# Nanobody mutations at the interface with a GST N-terminal domain-containing protein

The target is a GST N-terminal domain-containing protein from the Bacteroidota/Chlorobiota group.

Target sequence: MITLYRRPDGEEADEIQAALDEMVVAYETETIEGEAARPDDVPTLPALRDDGDVITGAEALREHLDHLCELMAEWDRFQSDACYVDGEGTVC

Starting nanobody, numbered sequentially along the chain: EVQLVESGGGLVQPGGSLRLSCAASGFHILVFLMSWVRQAPGKGLEWIGRIKVSRNTDYNPSLESLVTISRDNSKNTLYLQMNSLRAEDTATYYCAREQFIDDYGNTYMDYWGQGTTVTVSS

This is the structural model for those sequences.
């Protein structure tokens, strides 16, 4: 489960969300309006939570998104390599 | 290993057009801001523009009517289209990867290509 924590407005948060959308990755967005709404383990915004790991900071966020992009590409290749069908009925 | 390799430079006549390419490897361009920068002989660096993940672009206002930046995510390649070229556009052209550094949108370029040379001459 991926969660994007963001302020209502922010160019970096918009760009992170655009990257997640381009990857076709399932994620949720939590819009933070005020300090009380911010989770204790999310020190700055924007931030990503990926299976409990919290990633913050512009460089770390971009590196994590790049890593997610590679994982999604590997997942697609894995499914294709394991099984495919052409017009002649080739078996996986 | 991050690499950026520019290509497509050469000799072009005034008024001509040229498209430069920047092939990226070791990272996915779709998650970064990507910029073009040029350096004319004996001059400093001049920022041309960037393309954002959203595909929105920011351009140097003095060049905006002459250039278009685009990308092809499936080829991991950044492009710079230049039109109506002039002798003053003679320069080495570089692509660069940008990082946001702080909450105010300040950026820096952390990886650069080696450049491709464009000469505009009769």
């Amino acid at each position: 489960m991926i969660t994007l924590y963001r302020r209502p407005d922010g160019e970096e948060a918009d760009e992170i969300q655009a990257a997640l959308d381009e990857m076709v990755v399932a994620y949720e967005t939590e819009t933070i309006e005020g300090e009380a709404a911010r989770p204790d383990d999310v020190p700055t915004l924007p931030a990503l939570r990926d299976d409990g790991d919290v990633i913050t900071g512009a460089e770390a966020l971009r590196e994590h998104l790049d890593h997610l992009c590679e994982l999604m590409a590997e997942w697609d290749r894995f499914q294709s390599d394991a099984c495919y069908v052409d017009g002649e009925g080739t078996v996986c | 290993e991050v690499q950026l390799v520019e290509s497509g430079g050469g000799l072009v006549q005034p008024g001509g057009s040229l498209r430069l390419s920047c092939a990226a490897s070791g990272f996915h361009i779709l998650v970064f801001l990507m910029s073009w920068v040029r350096q004319a002989p004996g001059k400093g660096l001049e920022w041309i523009g960037r393309i954002k993940v959203s595909r929105n672009t920011d351009y140097n206002p003095s060049l905006e009517s002459l250039v278009t930046i685009s990308r092809d995510n499936s080829k991991n390649t950044l492009y710079l289209q230049m039109n109506s070229l002039r002798a003053e556009d003679t320069a080495t052209y570089y692509c660069a990867r940008e990082q946001f550094i702080d909450d105010y949108g300040n950026t820096y370029m952390d990886y650069w290509g080696q450049g491709t040379t464009v000469t505009v001459s009769s």

All structures and outcomes below are predictions from a model, and none has been checked by experiment.

1. With F32Y and F100I, the model finds the nanobody more likely to bind than the starting design. In CDR1, Y32 keeps the contact with target R62 but loses D66. In CDR3, F100 touches only target E12, whereas I100 also reaches E11 and E15, and binder D102 and D103 gain backbone hydrogen bonds to target E12 and E11. Closer seating of CDR3 may outweigh the lost salt bridge from binder K52 to target E11. This variant becomes the parent.

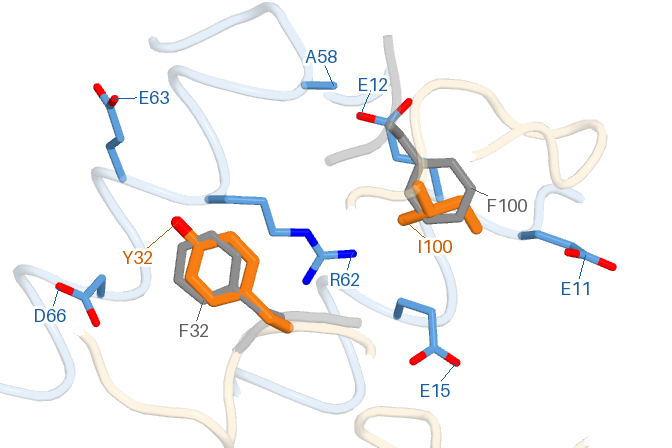
F32Y and F100I near target E11, E12, E15, R62 and D66, with old side chains gray, new ones orange and target residues blue. Dashes in these pictures mark polar contacts in a single prediction; the discussion ignores those that don't recur across predictions.

2. I100P with Y108S leaves the predicted likelihood of binding about the same. Proline keeps target E12 and trades E11 and E15 for R62, apparently an even exchange. Neither residue at binder position 108 makes a lasting contact. The parent stays.

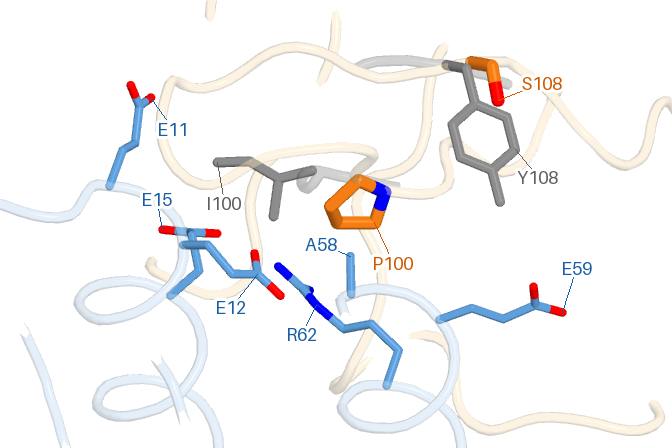
I100P and Y108S beside target E11, E12, E15, E59 and R62.

3. G26K, L33D and G105D make binding less likely, by the model. Binder L33 rests against target E15, so aspartate puts two negative charges together, a plausible penalty. The two glycines only graze the target, and their replacements find no stable partner.

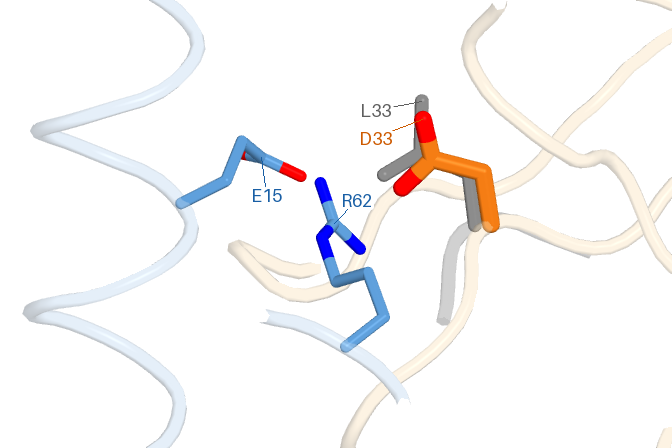
L33D with target E15 and R62.

4. The variant carrying V31K, Q99Y and I101M is predicted to be far less likely to bind. It has no reliable placement, so its contacts are unknown. In the parent, Q99 skims the surface, I101 touches target A58, and V31 sits against target L65 and D66. A long, charged lysine may fit poorly against that helix.

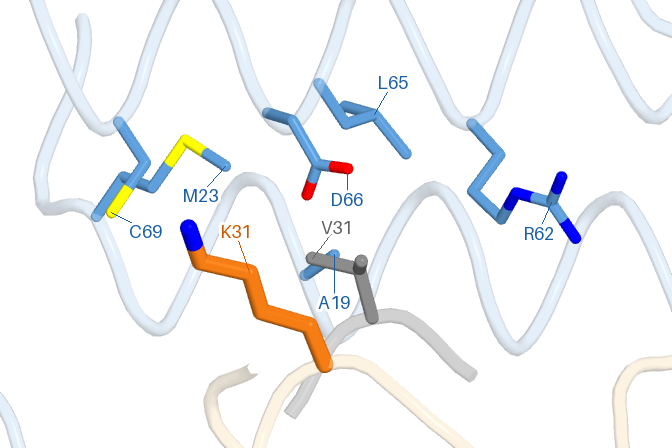
V31K among target A19, M23, R62, L65 and D66.

5. I29L and I100P give a variant about as likely to bind as the parent, according to the model. Binder position 29 makes no persistent contact with either side chain. P100 again gives up target E11 and E15, this time lying against E12, A58 and R62. Neither mutation is kept here.

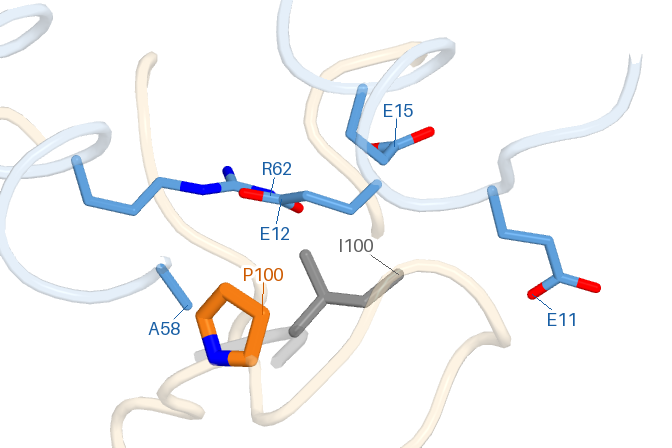
I100P near target E11, E12, E15, A58 and R62.

6. Combining V31I, S54Y and G105N makes modelled binding much less likely. No dependable complex emerges. All three mutations add bulk, where the parent's V31 meets target L65 and D66, its S54 brushes E15 and A18, and its G105 brushes E11. Crowding is possible, but cannot be assigned to one site.

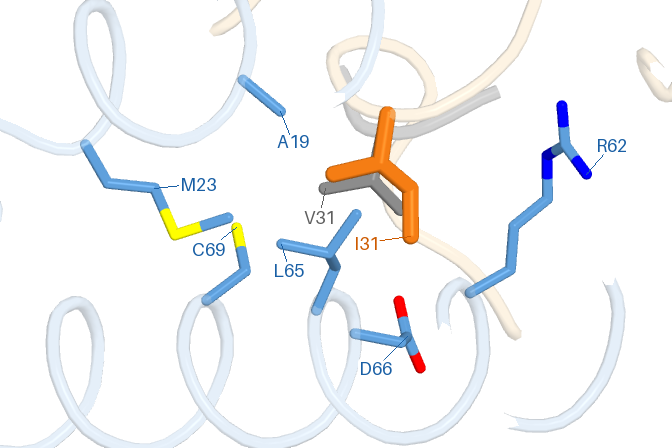
V31I with target A19, M23, L65 and D66.

7. With Y32D, S54D and G105T, the design is far less likely to bind in the model. Its position on the target is unresolved. The mutations remove the ring that lies against target R62 and put a carboxylate near target E15, so lost packing and repulsion may both contribute.

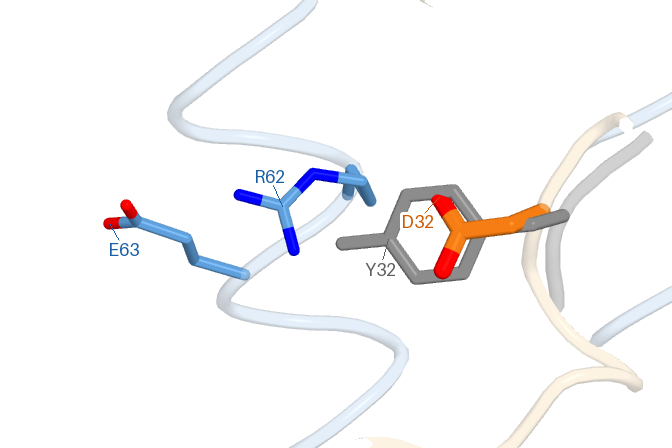
Y32D beside target R62 and E63.

8. I29L, L33P and I100P make the nanobody far more likely to bind, by the model, and this variant becomes the parent. L29 still has no steady contact, and P100 lies against target E12 and R62. P33 gives up leucine's contact with target E15 and only grazes R62, while binder S54 gains backbone and side-chain hydrogen bonds to E15. Variant 5 differs only in lacking L33P, so that mutation accounts for the gain in this background. Proline may stiffen CDR1 or clear room for CDR2 to engage target E15.

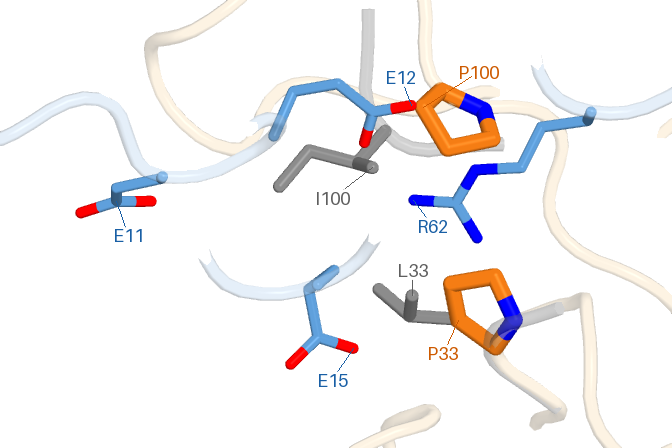
L33P and I100P near target E11, E12, E15 and R62.

9. The model rates Y32N with K52Y as much less likely to bind than the new parent. N32 scarcely reaches target R62, against which the tyrosine rests. In CDR2, Y52 still touches target E15 but lacks lysine's positive charge. Either the lost ring or the poorer charge match could be responsible.

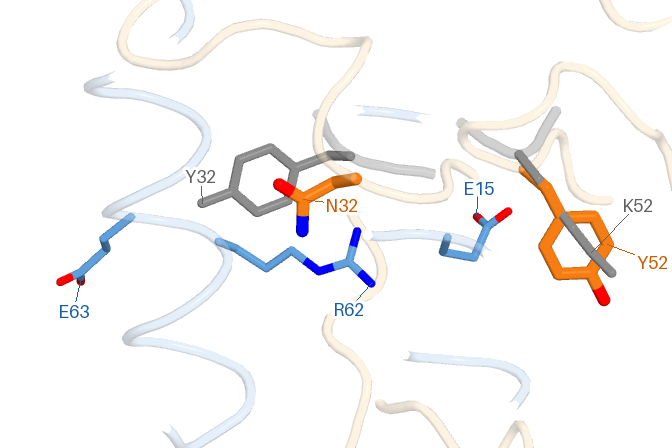
Y32N and K52Y with target E15, R62 and E63.

10. S54Y and D103N lower the predicted likelihood of binding. Y54 leans on target A18 in place of serine's hydrogen bonds to E15. Binder D103 hydrogen-bonds to the backbone of target E11, E12 and A13, whereas N103 bonds to that of L45. Aspartate probably suits this site because the first turn of a helix exposes backbone NH groups that favor a negative charge.

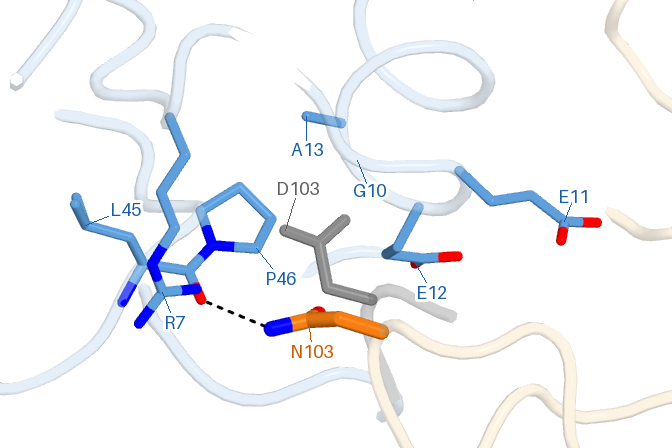
D103N among target G10, E11, E12, A13, L45 and P46.

11. Pairing Y32W with D103K leaves the design far less likely to bind, by the model. It cannot be placed with confidence. Lysine cannot accept the hydrogen bonds that the parent's D103 takes from the target backbone, and tryptophan may be too large beside target R62.

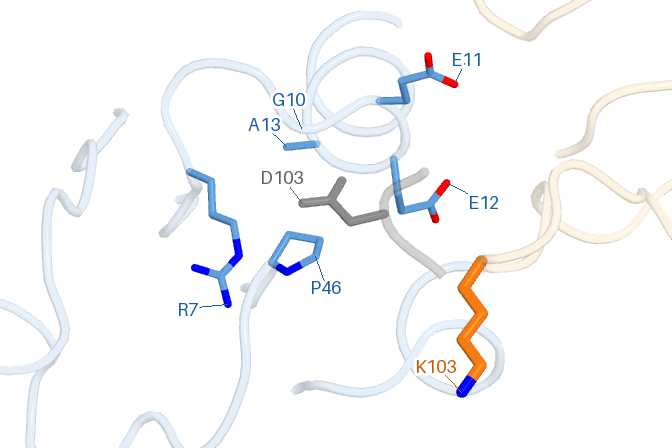
D103K, overlaid on the parent's pose, near target G10, E11, E12, A13 and P46.

12. For V31A with S54E, the prediction is that binding is much less likely. There is no trustworthy structure to inspect. Alanine would offer less surface than valine to target L65 and D66, and glutamate would replace a hydrogen-bond partner of target E15 with a like charge.

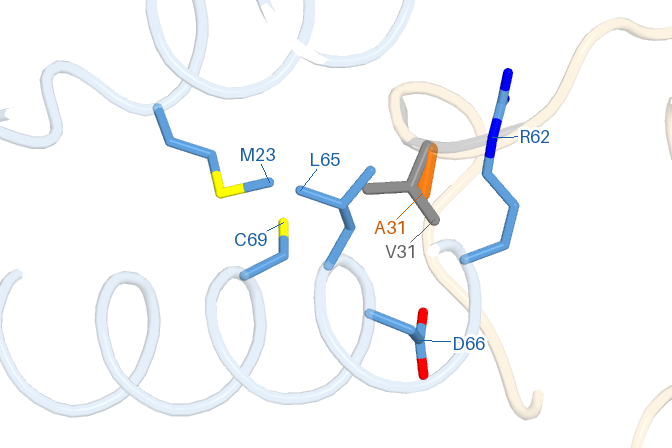
V31A, overlaid on the parent's pose, near target R62, L65 and D66.

13. V31I and G105P yield a variant that the model considers far less likely to bind. I31 retains valine's contacts. P105, which has no backbone NH, loses glycine's hydrogen bond to target E11, and binder D103 loses its backbone pairing with E11 and its contact with G10. This suggests a distorted CDR3, although V31I may also contribute.

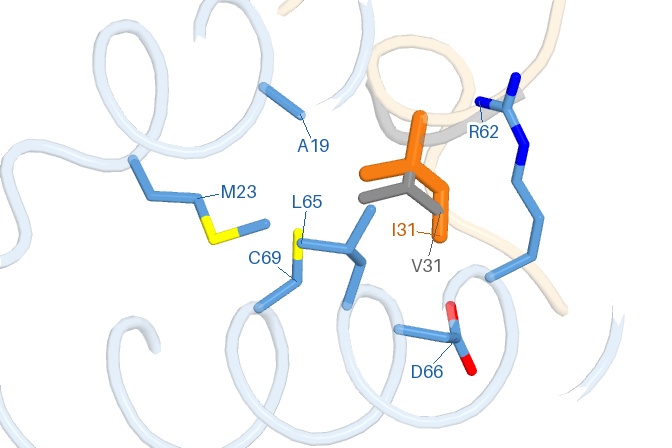
V31I beside target R62, L65, D66 and C69.

14. V31I together with P100Y makes predicted binding much less likely. I31 again keeps the same partners, and Y100 adds target E15 to proline's E12 and R62, but binder Q99 and Y108 both let go of target E59. The larger, less constrained tyrosine may shift CDR3. The contacts do not reveal whether I31 carries a cost.

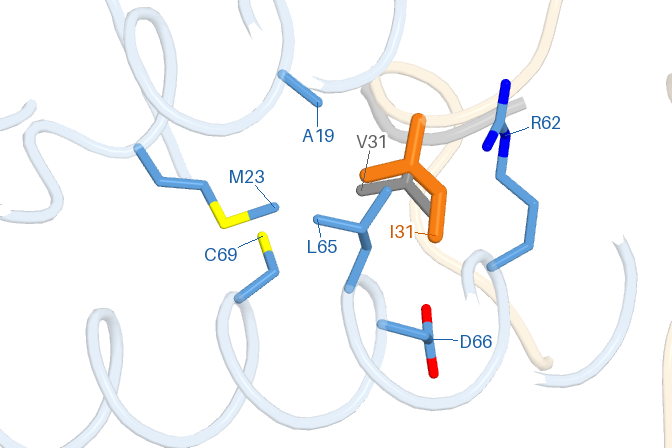
V31I among target A19, M23, R62, L65 and D66.

15. With P100Q and Y108N, the modelled likelihood of binding falls sharply. Q100 touches target A58 in place of E12 and R62, and N108 loses tyrosine's hydrogen bond to target E59. Binder D103 also loses its backbone pairing with target E11. A salt bridge from binder K52 to E11 returns, as in variants 3, 10, 13 and 14, but evidently does not compensate.

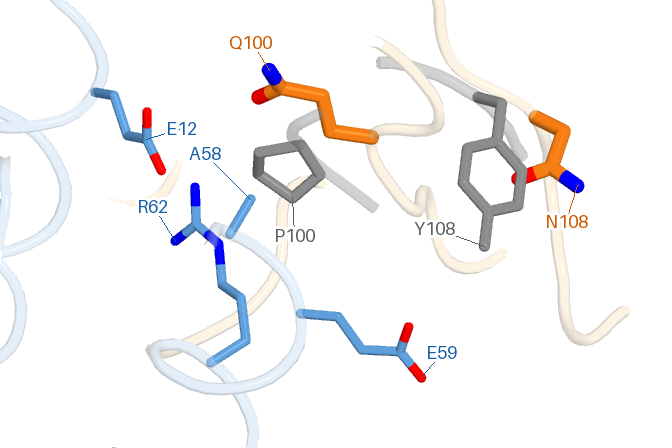
P100Q and Y108N with target E12, A58, E59 and R62.

16. The H28N, P33A and D103A variant is far less likely to bind, according to the model. No convincing arrangement is found. It replaces the histidine that hydrogen-bonds to target D66 and E70, the proline favored in variant 8, and the carboxylate that caps the target helix at E11 to A13. Their separate costs are unknown.

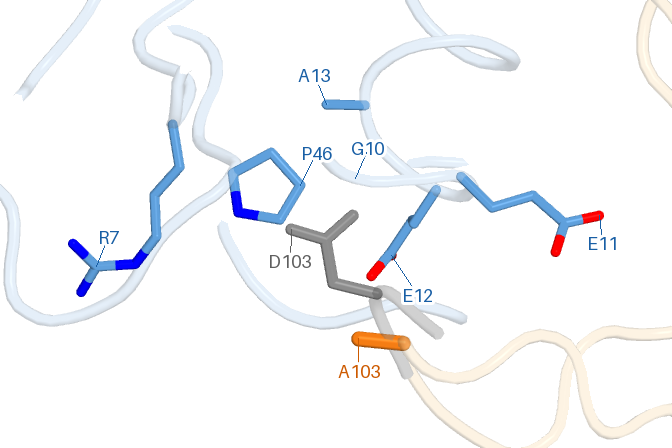
D103A near target R7, G10, E11, E12, A13 and P46.

Variant 8 is the best design overall, carrying I29L, F32Y, L33P and F100P relative to the start. The model finds it far more likely to bind than the starting nanobody, with moderate confidence in the interface.

Final sequence: EVQLVESGGGLVQPGGSLRLSCAASGFHLLVYPMSWVRQAPGKGLEWIGRIKVSRNTDYNPSLESLVTISRDNSKNTLYLQMNSLRAEDTATYYCAREQPIDDYGNTYMDYWGQGTTVTVSS

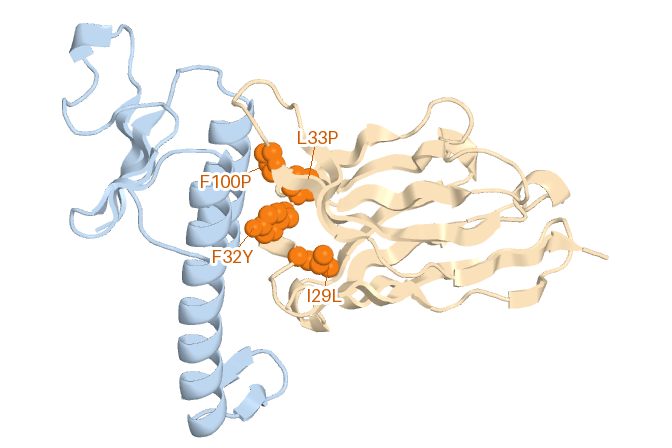
The final complex, with the target pale blue, the binder pale orange and side chains that differ from the start as orange spheres.

On this acidic, largely helical surface, the predictions favor compact side chains and well-placed hydrogen bonds. In CDR1, they favor H28 bonding to target D66 and E70, a small hydrophobic V31 against L65 and D66, a tyrosine ring at 32 against R62, and proline at 33, the one gain traceable to a single mutation. In CDR2, K52, the V53 backbone and the small hydroxyl side chain of S54 surround target E15, while R55 pairs with target E22. In CDR3, the favored arrangement has Q99 and Y108 on target E59, P100 against E12 and R62, aspartate at 103 capping the helix, and glycine at 105 bonding to E11.

The predictions argue against acidic residues near target E15, extra bulk at binder positions 31, 54 and 105, and replacement of binder V31, Y32 or D103. Each of these cautions is inferred from variants with more than one mutation.